Editing a minibinder against UPF0102 protein E7326_03090

An arginine on a loop marks one edge of the binding site on UPF0102 protein E7326_03090, from Clostridia. Beside it runs a target helix with leucine, methionine and isoleucine in the middle and further arginines toward either end.

Target sequence: MSGSDIVRVGLLGEMIALAALRRKGMKLVCRRYRGGSGEIDLVMQDGKTLVFTEVKYRPMGRVGDGLHAVMQDKRRRLRSAAAHYLAAHPGQLADVRFDCVEVTRAGIRHVKNAF

Starting minibinder, 69 residues: MSEEEKAKERFARRVIDGLAYLLELGGDKEEVKEMFEEALKEAGIDPKPYEKELKKEIKKVLKKRKKKR

Predicted complex (target, then binder):
């Protein structure tokens, strides 16, 4: 698998997750936000809640394989990027939430407050 | 239809949905076709039974993009 194929696979996972979240009524704010010490795959709006979303794409894996490895470092980096986002958008008066969307061959698992 | 065949069909539809949205955002039609084939093959699914539905969805999305411009 070339480096181009790896990038395209990551993009596909994000688009599958995004399509599913939009069907739930969430709206995309931005993709691939980078700030602080980390990055956020999807920043979504769920009503009055701003949702910082991590996407896991495991087409050959089963549901749950990717979630067992959530590390303190990754949580810290995600929260650092979220804080940077909020500082860059002053006046955003919203509750915030950190979600995970896992995309596998078996299905899509949307876990609210995963971080 | 078996549970495994139903799961393959549901996965293929999710891939089509994601790729349709990528195309709606300005993605390339030929890249979308390649991504579809690769994604299904990686998941152990023959892409051929779903090619007509993918092509139909691509055509639908490109029509929408043309009208918005």
């Amino acid at each position: 698998m070339s480096g181009s194929d790896i990038v395209r696979v990551g993009l596909l996972g994000e688009m599958i997750a995004l399509a599913a979240l939009r069907r739930k009524g969430m709206k995309l704010v931005c993709r691939r936000y980078r700030g602080g010490s980390g990055e956020i795959d999807l920043v979504m709006q769920d009503g009055k809640t701003l949702v910082f979303t991590e996407v896991k794409y495991r087409p050959m894996g089963r549901v749950g394989d990717g979630l067992h490895a959530v590390m303190q470092d990754k949580r810290r980096r995600l929260r650092s990027a979220a804080a940077h986002y909020l500082a860059a958008h002053p006046g955003q008066l919203a509750d915030v939430r950190f979600d995970c969307v896992e995309v596998t061959r078996a299905g899509i698992r949307h876990v609210k407050n995963a971080f | 239809m078996s549970e495994e065949e139903k799961a393959k069909e549901r996965f293929a539809r999710r891939v089509i949905d994601g790729l349709a949205y990528l195309l709606e955002l300005g993605g390339d039609k030929e890249e979308v076709k390649e991504m579809f084939e690769e994604a299904l093959k990686e998941a152990g699914i023959d892409p051929k039974p779903y090619e007509k539905e993918l092509k139909k969805e691509i055509k639908k999305v490109l029509k929408k993009r043309k009208k918005k411009r």

All structures and binding effects described here were computed by a predictive model, not measured at the bench.

In the starting model, the loop arginine, target R105, was surrounded by binder E4, K8, F11 and A43. From the binder's first helix, V15 and L19 met target L12, while D17 and Y21 reached target R23 and R22, respectively. From its second helix, M35 lay against target R8 and L12, and E31, E34 and E38 formed salt bridges with that same R8. This design served as the first lead.

Round 1 tried D17H, which was annotated as reducing predicted affinity. The salt bridge from binder D17 to target R23 became a hydrogen bond. Histidine is mostly uncharged, so lost attraction may have contributed, though one substitution could not show that a charge was required. The edit was dropped.

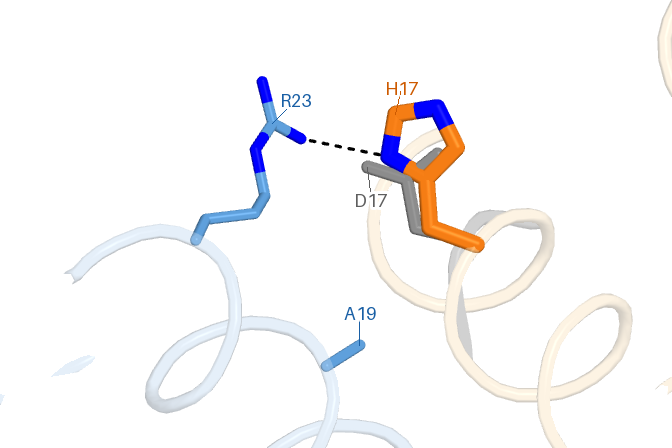
D17H beside target A19 and R23, with the old side chain gray, the new one orange and target residues blue. Only one of the repeated predictions is pictured each time, with dashes for its possible hydrogen bonds; the description keeps to bonds found in a majority of the models.

In round 2, R14Q/E31I was evaluated for its predicted effect on binding, and the call was neutral. Glutamine rested against target I108 as the arginine had. Isoleucine gave up the salt bridge to target R8, and binder A43 lost its packing against target R105. Either both edits were tolerated or their effects cancelled; neither was kept.

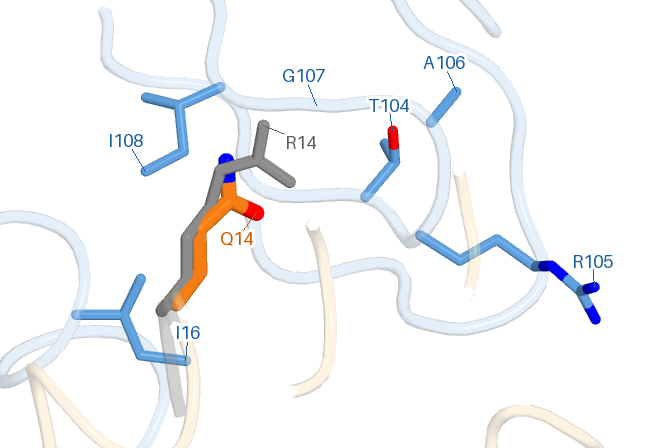
R14Q with target I16 and the stretch from T104 to I108.

With L19F in round 3, the modelled complex seemed far more loosely bound. Binder L19 had sat against target L12, and with phenylalanine there the binder could not be placed reliably. A rigid ring may have been too bulky for the space, so leucine stayed.

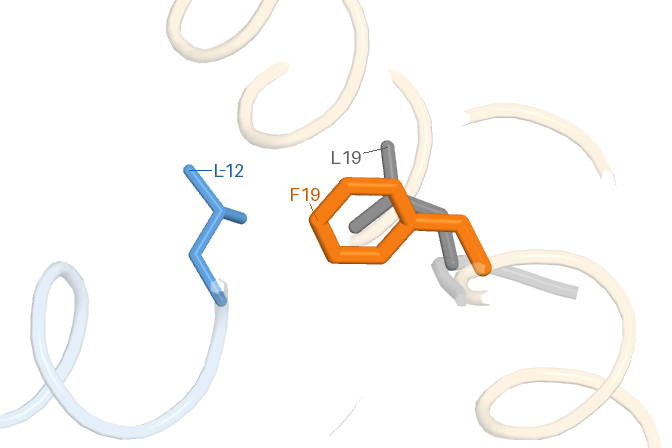
L19F next to target L12.

Round 4 brought A7I, annotated as enhancing predicted affinity. Alanine, on the binder's first helix, had only grazed target R105, whereas isoleucine settled against it. Arginine carries a run of methylene groups below its charged tip, and the larger nonpolar side chain plausibly covered that surface. This variant became the current lead.

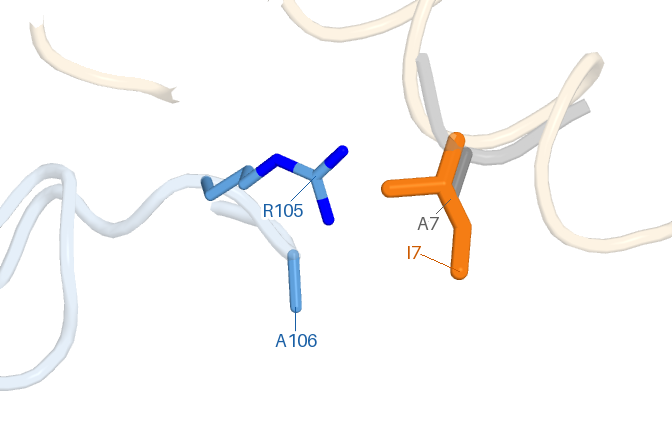
A7I beside target R105 and A106.

Round 5 evaluated I7Q, and the predicted effect on binding was unfavorable. Glutamine kept the contact with target R105, hydrogen-bonded to it and reached target A106. Binder K8 also gained packing against R105, while binder A43 lost it. Added polar contacts need not help, since an exposed hydrogen bond competes with water. Isoleucine was retained.

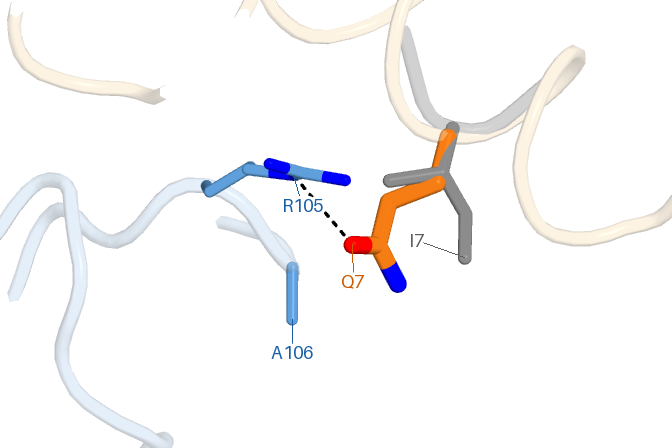
I7Q beside target R105 and A106.

With D17V/L22F in round 6, the predicted complex seemed more loosely bound. Valine surrendered the salt bridge to target R23 and only brushed target A19. Phenylalanine touched target I6 and L11, where leucine had touched L11 and M15. Binder Y21 and L25 gained contacts on the target helix, but binder M35 lost target L12 and binder R14 lost target G107. This suggested a shifted interface, attributable to neither edit alone, and both were discarded.

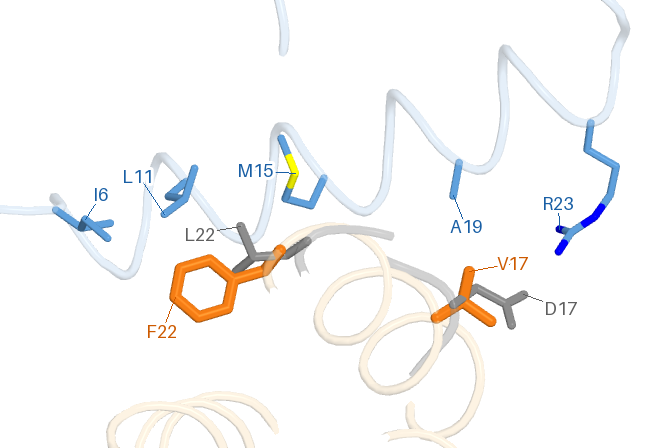
D17V/L22F among target I6, L11, M15, A19 and R23.

The annotation for M35I, in round 7, was a large reduction in predicted affinity. In the current lead, this second-helix methionine lay across target R8, L11 and L12; the variant had no dependable bound arrangement. Methionine is long and flexible, and isoleucine, branching close to the backbone, probably could not follow the same contour. M35 remained.

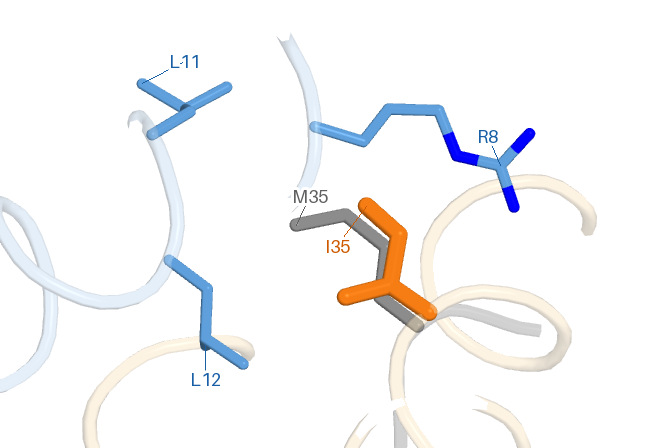
M35I with target R8, L11 and L12.

Round 8 assessed E31T/A43H, and the computed call on binding was strongly unfavorable. Binder position 31 hardly reached target R8 before or after. At the end of the second helix, histidine touched target P59 and R105 but lacked alanine's backbone hydrogen bond to R105. Binder F11 lost target T104, and binder E42 lost target P59. Crowding by histidine was a plausible cause, although the pair did not isolate it. Neither edit was carried forward.

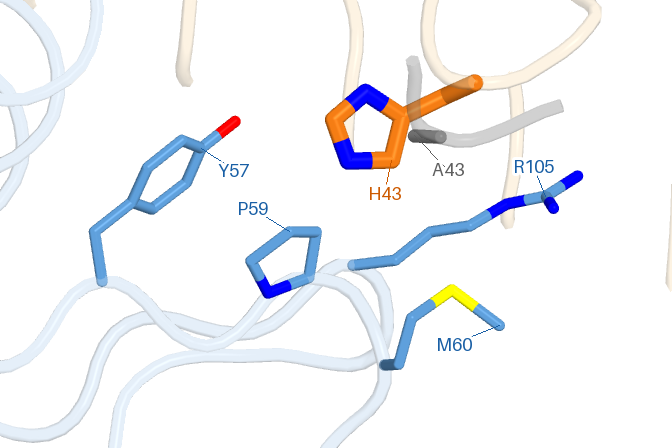
A43H among target Y57, P59, M60 and R105.

With I7V in round 9, the modelled complex seemed about as tightly bound as before. Valine leaned on target R105 just as isoleucine did, suggesting that a branched nonpolar group mattered more than its exact length. The current lead kept I7.

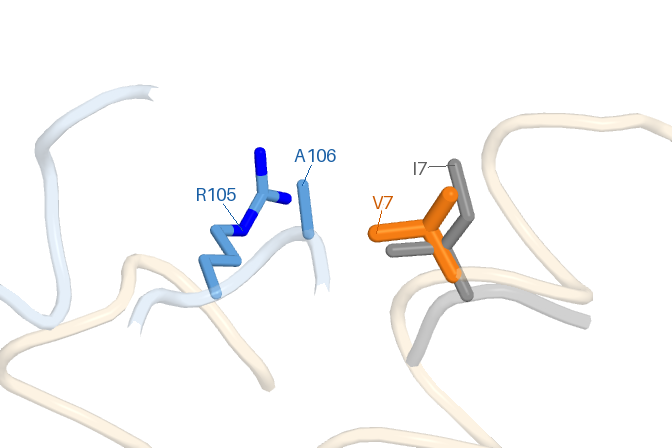
I7V beside target R105 and A106.

Round 10 introduced V15W, annotated as sharply reducing predicted affinity. Binder V15 had nestled against target L12, and with tryptophan the model found no convincing placement for the binder. The two helices likely approached too closely here to admit so large a ring. Valine stayed.

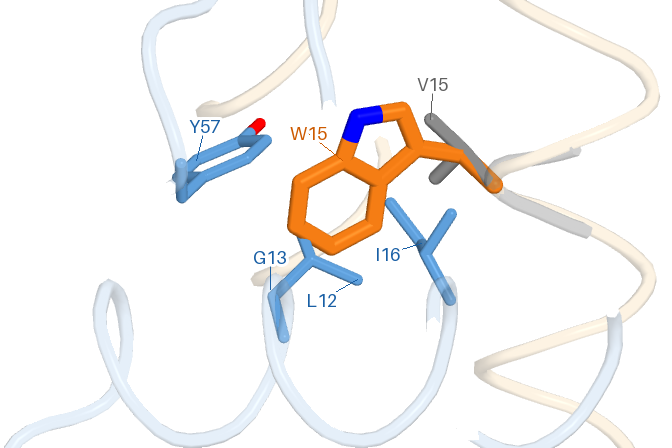
V15W laid onto the earlier design's pose, near target L12, G13, I16 and Y57.

In round 11, R14N was evaluated, and the predicted effect on binding was favorable. Arginine had contacted target G107 and I108; asparagine touched only I108. Binder K8 also ceased to sit near the like charge of target R105. Less positive charge facing an arginine-rich site may have helped, but glutamine had brought no gain when paired with E31I, so the explanation remained uncertain. R14N joined A7I in the current lead.

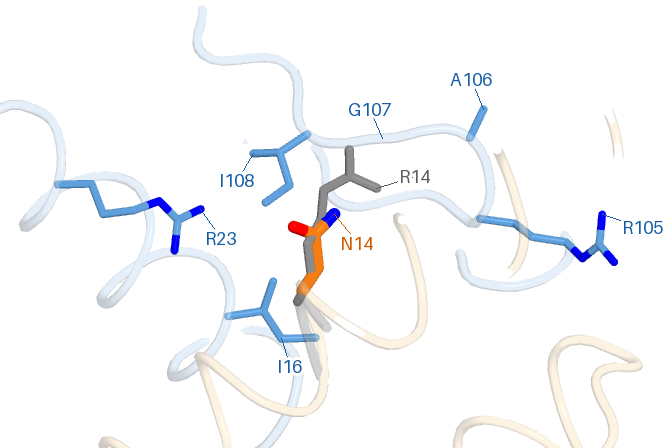
R14N with target I16, R23 and the stretch from R105 to I108.

With Y21D in round 12, predicted binding seemed about as tight as in the current lead. Tyrosine had lain against target L18 and R22, while aspartate touched target A19 and formed a salt bridge with R22. Binder E38 also no longer sat close to target D5. Better electrostatics may have offset the lost ring surface, and the edit was not adopted.

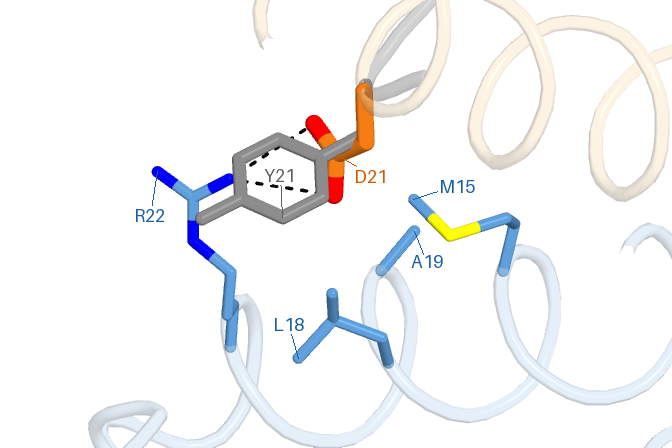
Y21D facing target M15, L18, A19 and R22.

Round 13 tried A43D, annotated as lowering predicted affinity. Although target R105 was nearby, aspartate made no salt bridge with it. It lost alanine's packing and backbone hydrogen bond there and touched target P59, which binder E42 released. Binder E31 regained its bridge to target R8, but binder K8 again approached R105. Fit apparently counted for more than complementary charge, and alanine stayed.

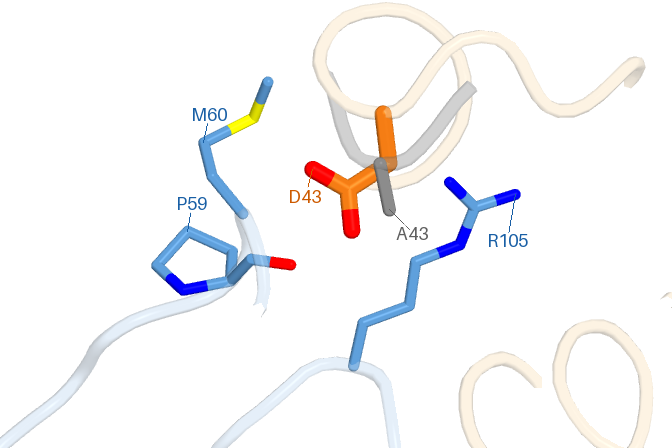
A43D near target P59, M60 and R105.

Round 14 evaluated A43F, and the call on predicted binding was strongly unfavorable. The ring contacted target P59, T104 and R105, but the backbone hydrogen bond again vanished. So did binder E4's salt bridge to R105, binder F11's contact with T104 and binder V15's with target L12. The ring seemed to wedge its neighbors off the target, and it was rejected.

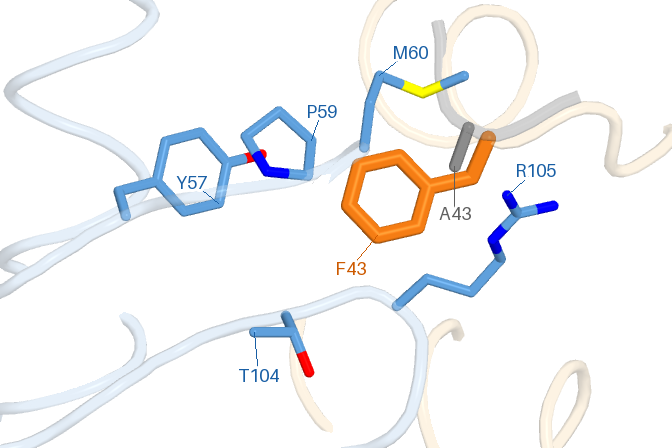
A43F among target Y57, P59, M60, T104 and R105.

With A39Q/I45L in round 15, the modelled complex seemed much more loosely bound. Alanine on the second helix had scarcely reached target L12 and Y57; glutamine pressed against both and hydrogen-bonded to Y57. In the binder's loop, leucine lost isoleucine's contact with target R105. Binder E4 and I7 also lost R105, and binder V15 lost L12, though binder Y21 and L22 gained contacts on the target helix. Either edit could have tilted the binder away from the target loop. Both were dropped.

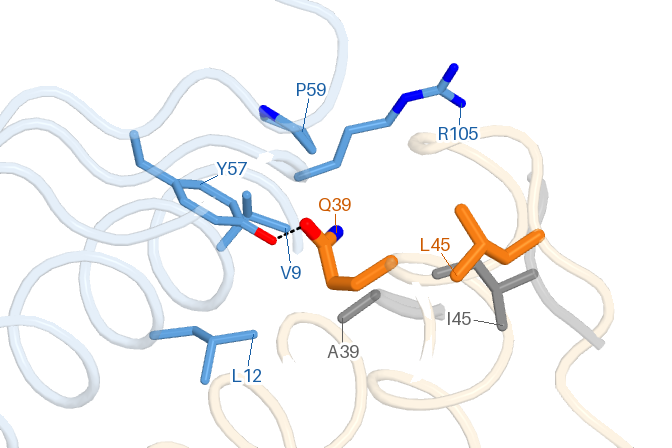
A39Q/I45L with target V9, L12, Y57, P59 and R105.

The annotation for Y21V/L25M, in round 16, was a gain in predicted affinity. Where tyrosine had met target L18 and R22, valine sat on the nonpolar patch of target M15, L18 and A19. Leucine had skimmed M15, and methionine likewise only skimmed target M15, L18 and L28. Valine's fit offered the more visible explanation, but the edits were not tested separately. Both entered the current lead.

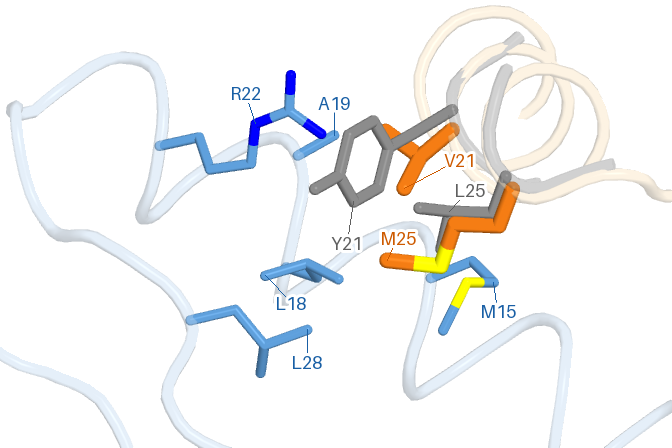
Y21V/L25M facing target M15, L18, A19, R22 and L28.

Round 17 assessed V15W/G18W, and the computed call on binding was strongly unfavorable. Binder V15 had contacted target L12, and binder G18 had lightly touched target M15, I16 and A19. The variant yielded no trustworthy complex. V15W alone had already done the same, so little could be learned about G18W. Neither was kept.

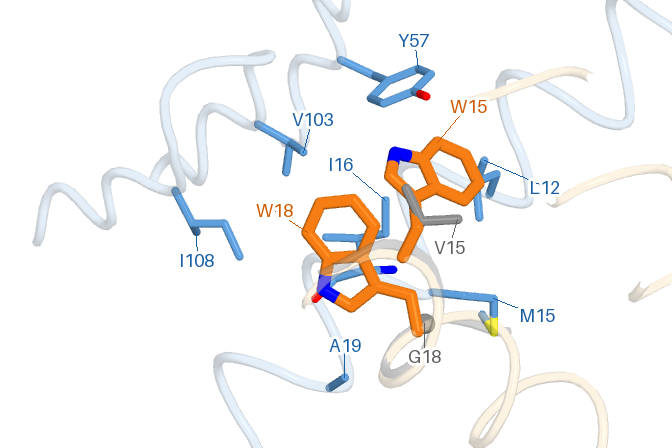
V15W/G18W laid onto the earlier design's pose, near target L12, M15, I16, A19, Y57, V103 and I108.

With D17Y in round 18, the predicted complex seemed about as tightly bound as the current lead. Tyrosine replaced the salt bridge to target R23 with packing against that residue. Aromatic rings can lie favorably along arginine, which may have compensated in a way the smaller histidine had not. D17 was retained.

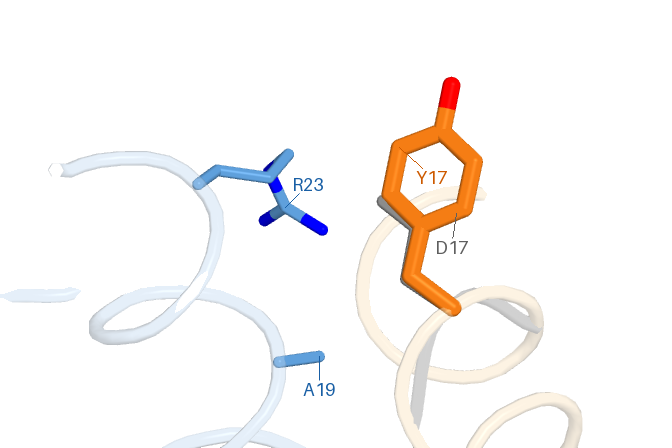
D17Y beside target A19 and R23.

Round 19 tried E34K/E42G, annotated as neutral for predicted affinity. Lysine put a like charge near target R8 in place of a salt bridge. Glycine gave up glutamate's contact with target P59 and only grazed target M60. The contacts did not explain why this cost so little, and the current lead stood.

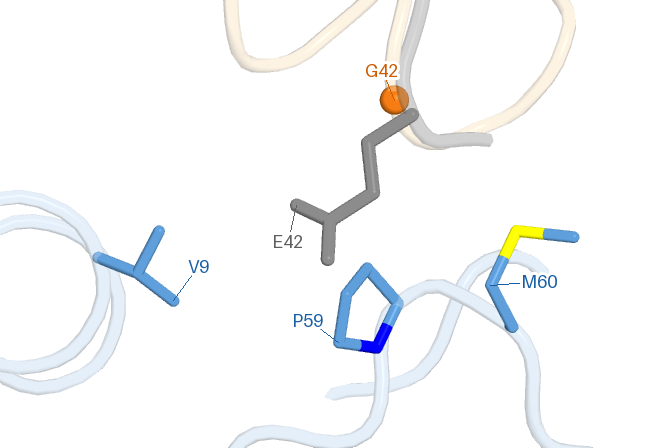
E42G near target V9, P59 and M60.

The best design overall was the round 16 lead, carrying A7I/R14N/Y21V/L25M. It was predicted to bind far better than the start, and its interface was modelled with confidence. That model also showed binder R10 hydrogen-bonded to the backbone of target A106, and binder E24 paired with target R22.

Final sequence: MSEEEKIKERFARNVIDGLAVLLEMGGDKEEVKEMFEEALKEAGIDPKPYEKELKKEIKKVLKKRKKKR

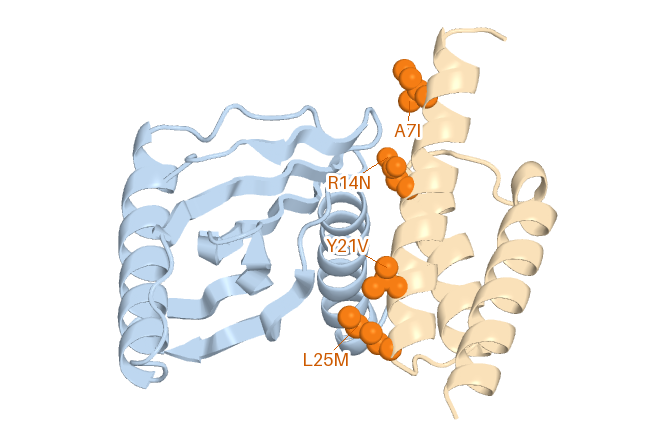
The whole final complex, with the target pale blue, the binder pale orange and side chains that differ from the start as orange spheres.

Along the target helix, the predictions favored a close, nonpolar fit around L12, supplied by binder V15, L19 and M35. Aromatic rings at binder 15 or 19, or isoleucine at 35, were heavily penalized. Farther along, binder L22 covered target L11 and M15, and binder V21 together with M25 was preferred near target M15, L18 and A19.

Around target R105, the predictions favored a branched nonpolar side chain at binder 7 and alanine at 43, with binder E4, F11 and I45 left in contact. Every larger residue tried at 43 lost the backbone hydrogen bond. Beside target I108, asparagine was preferred to arginine at binder 14. The outlying salt bridges looked more negotiable: binder 17 accepted aspartate or tyrosine, though histidine fared worse, and the bridges from binder 31 and 34 were each lost in paired edits at little predicted cost. The main thing to avoid was added bulk that made new contacts while displacing those on target L12 and R105.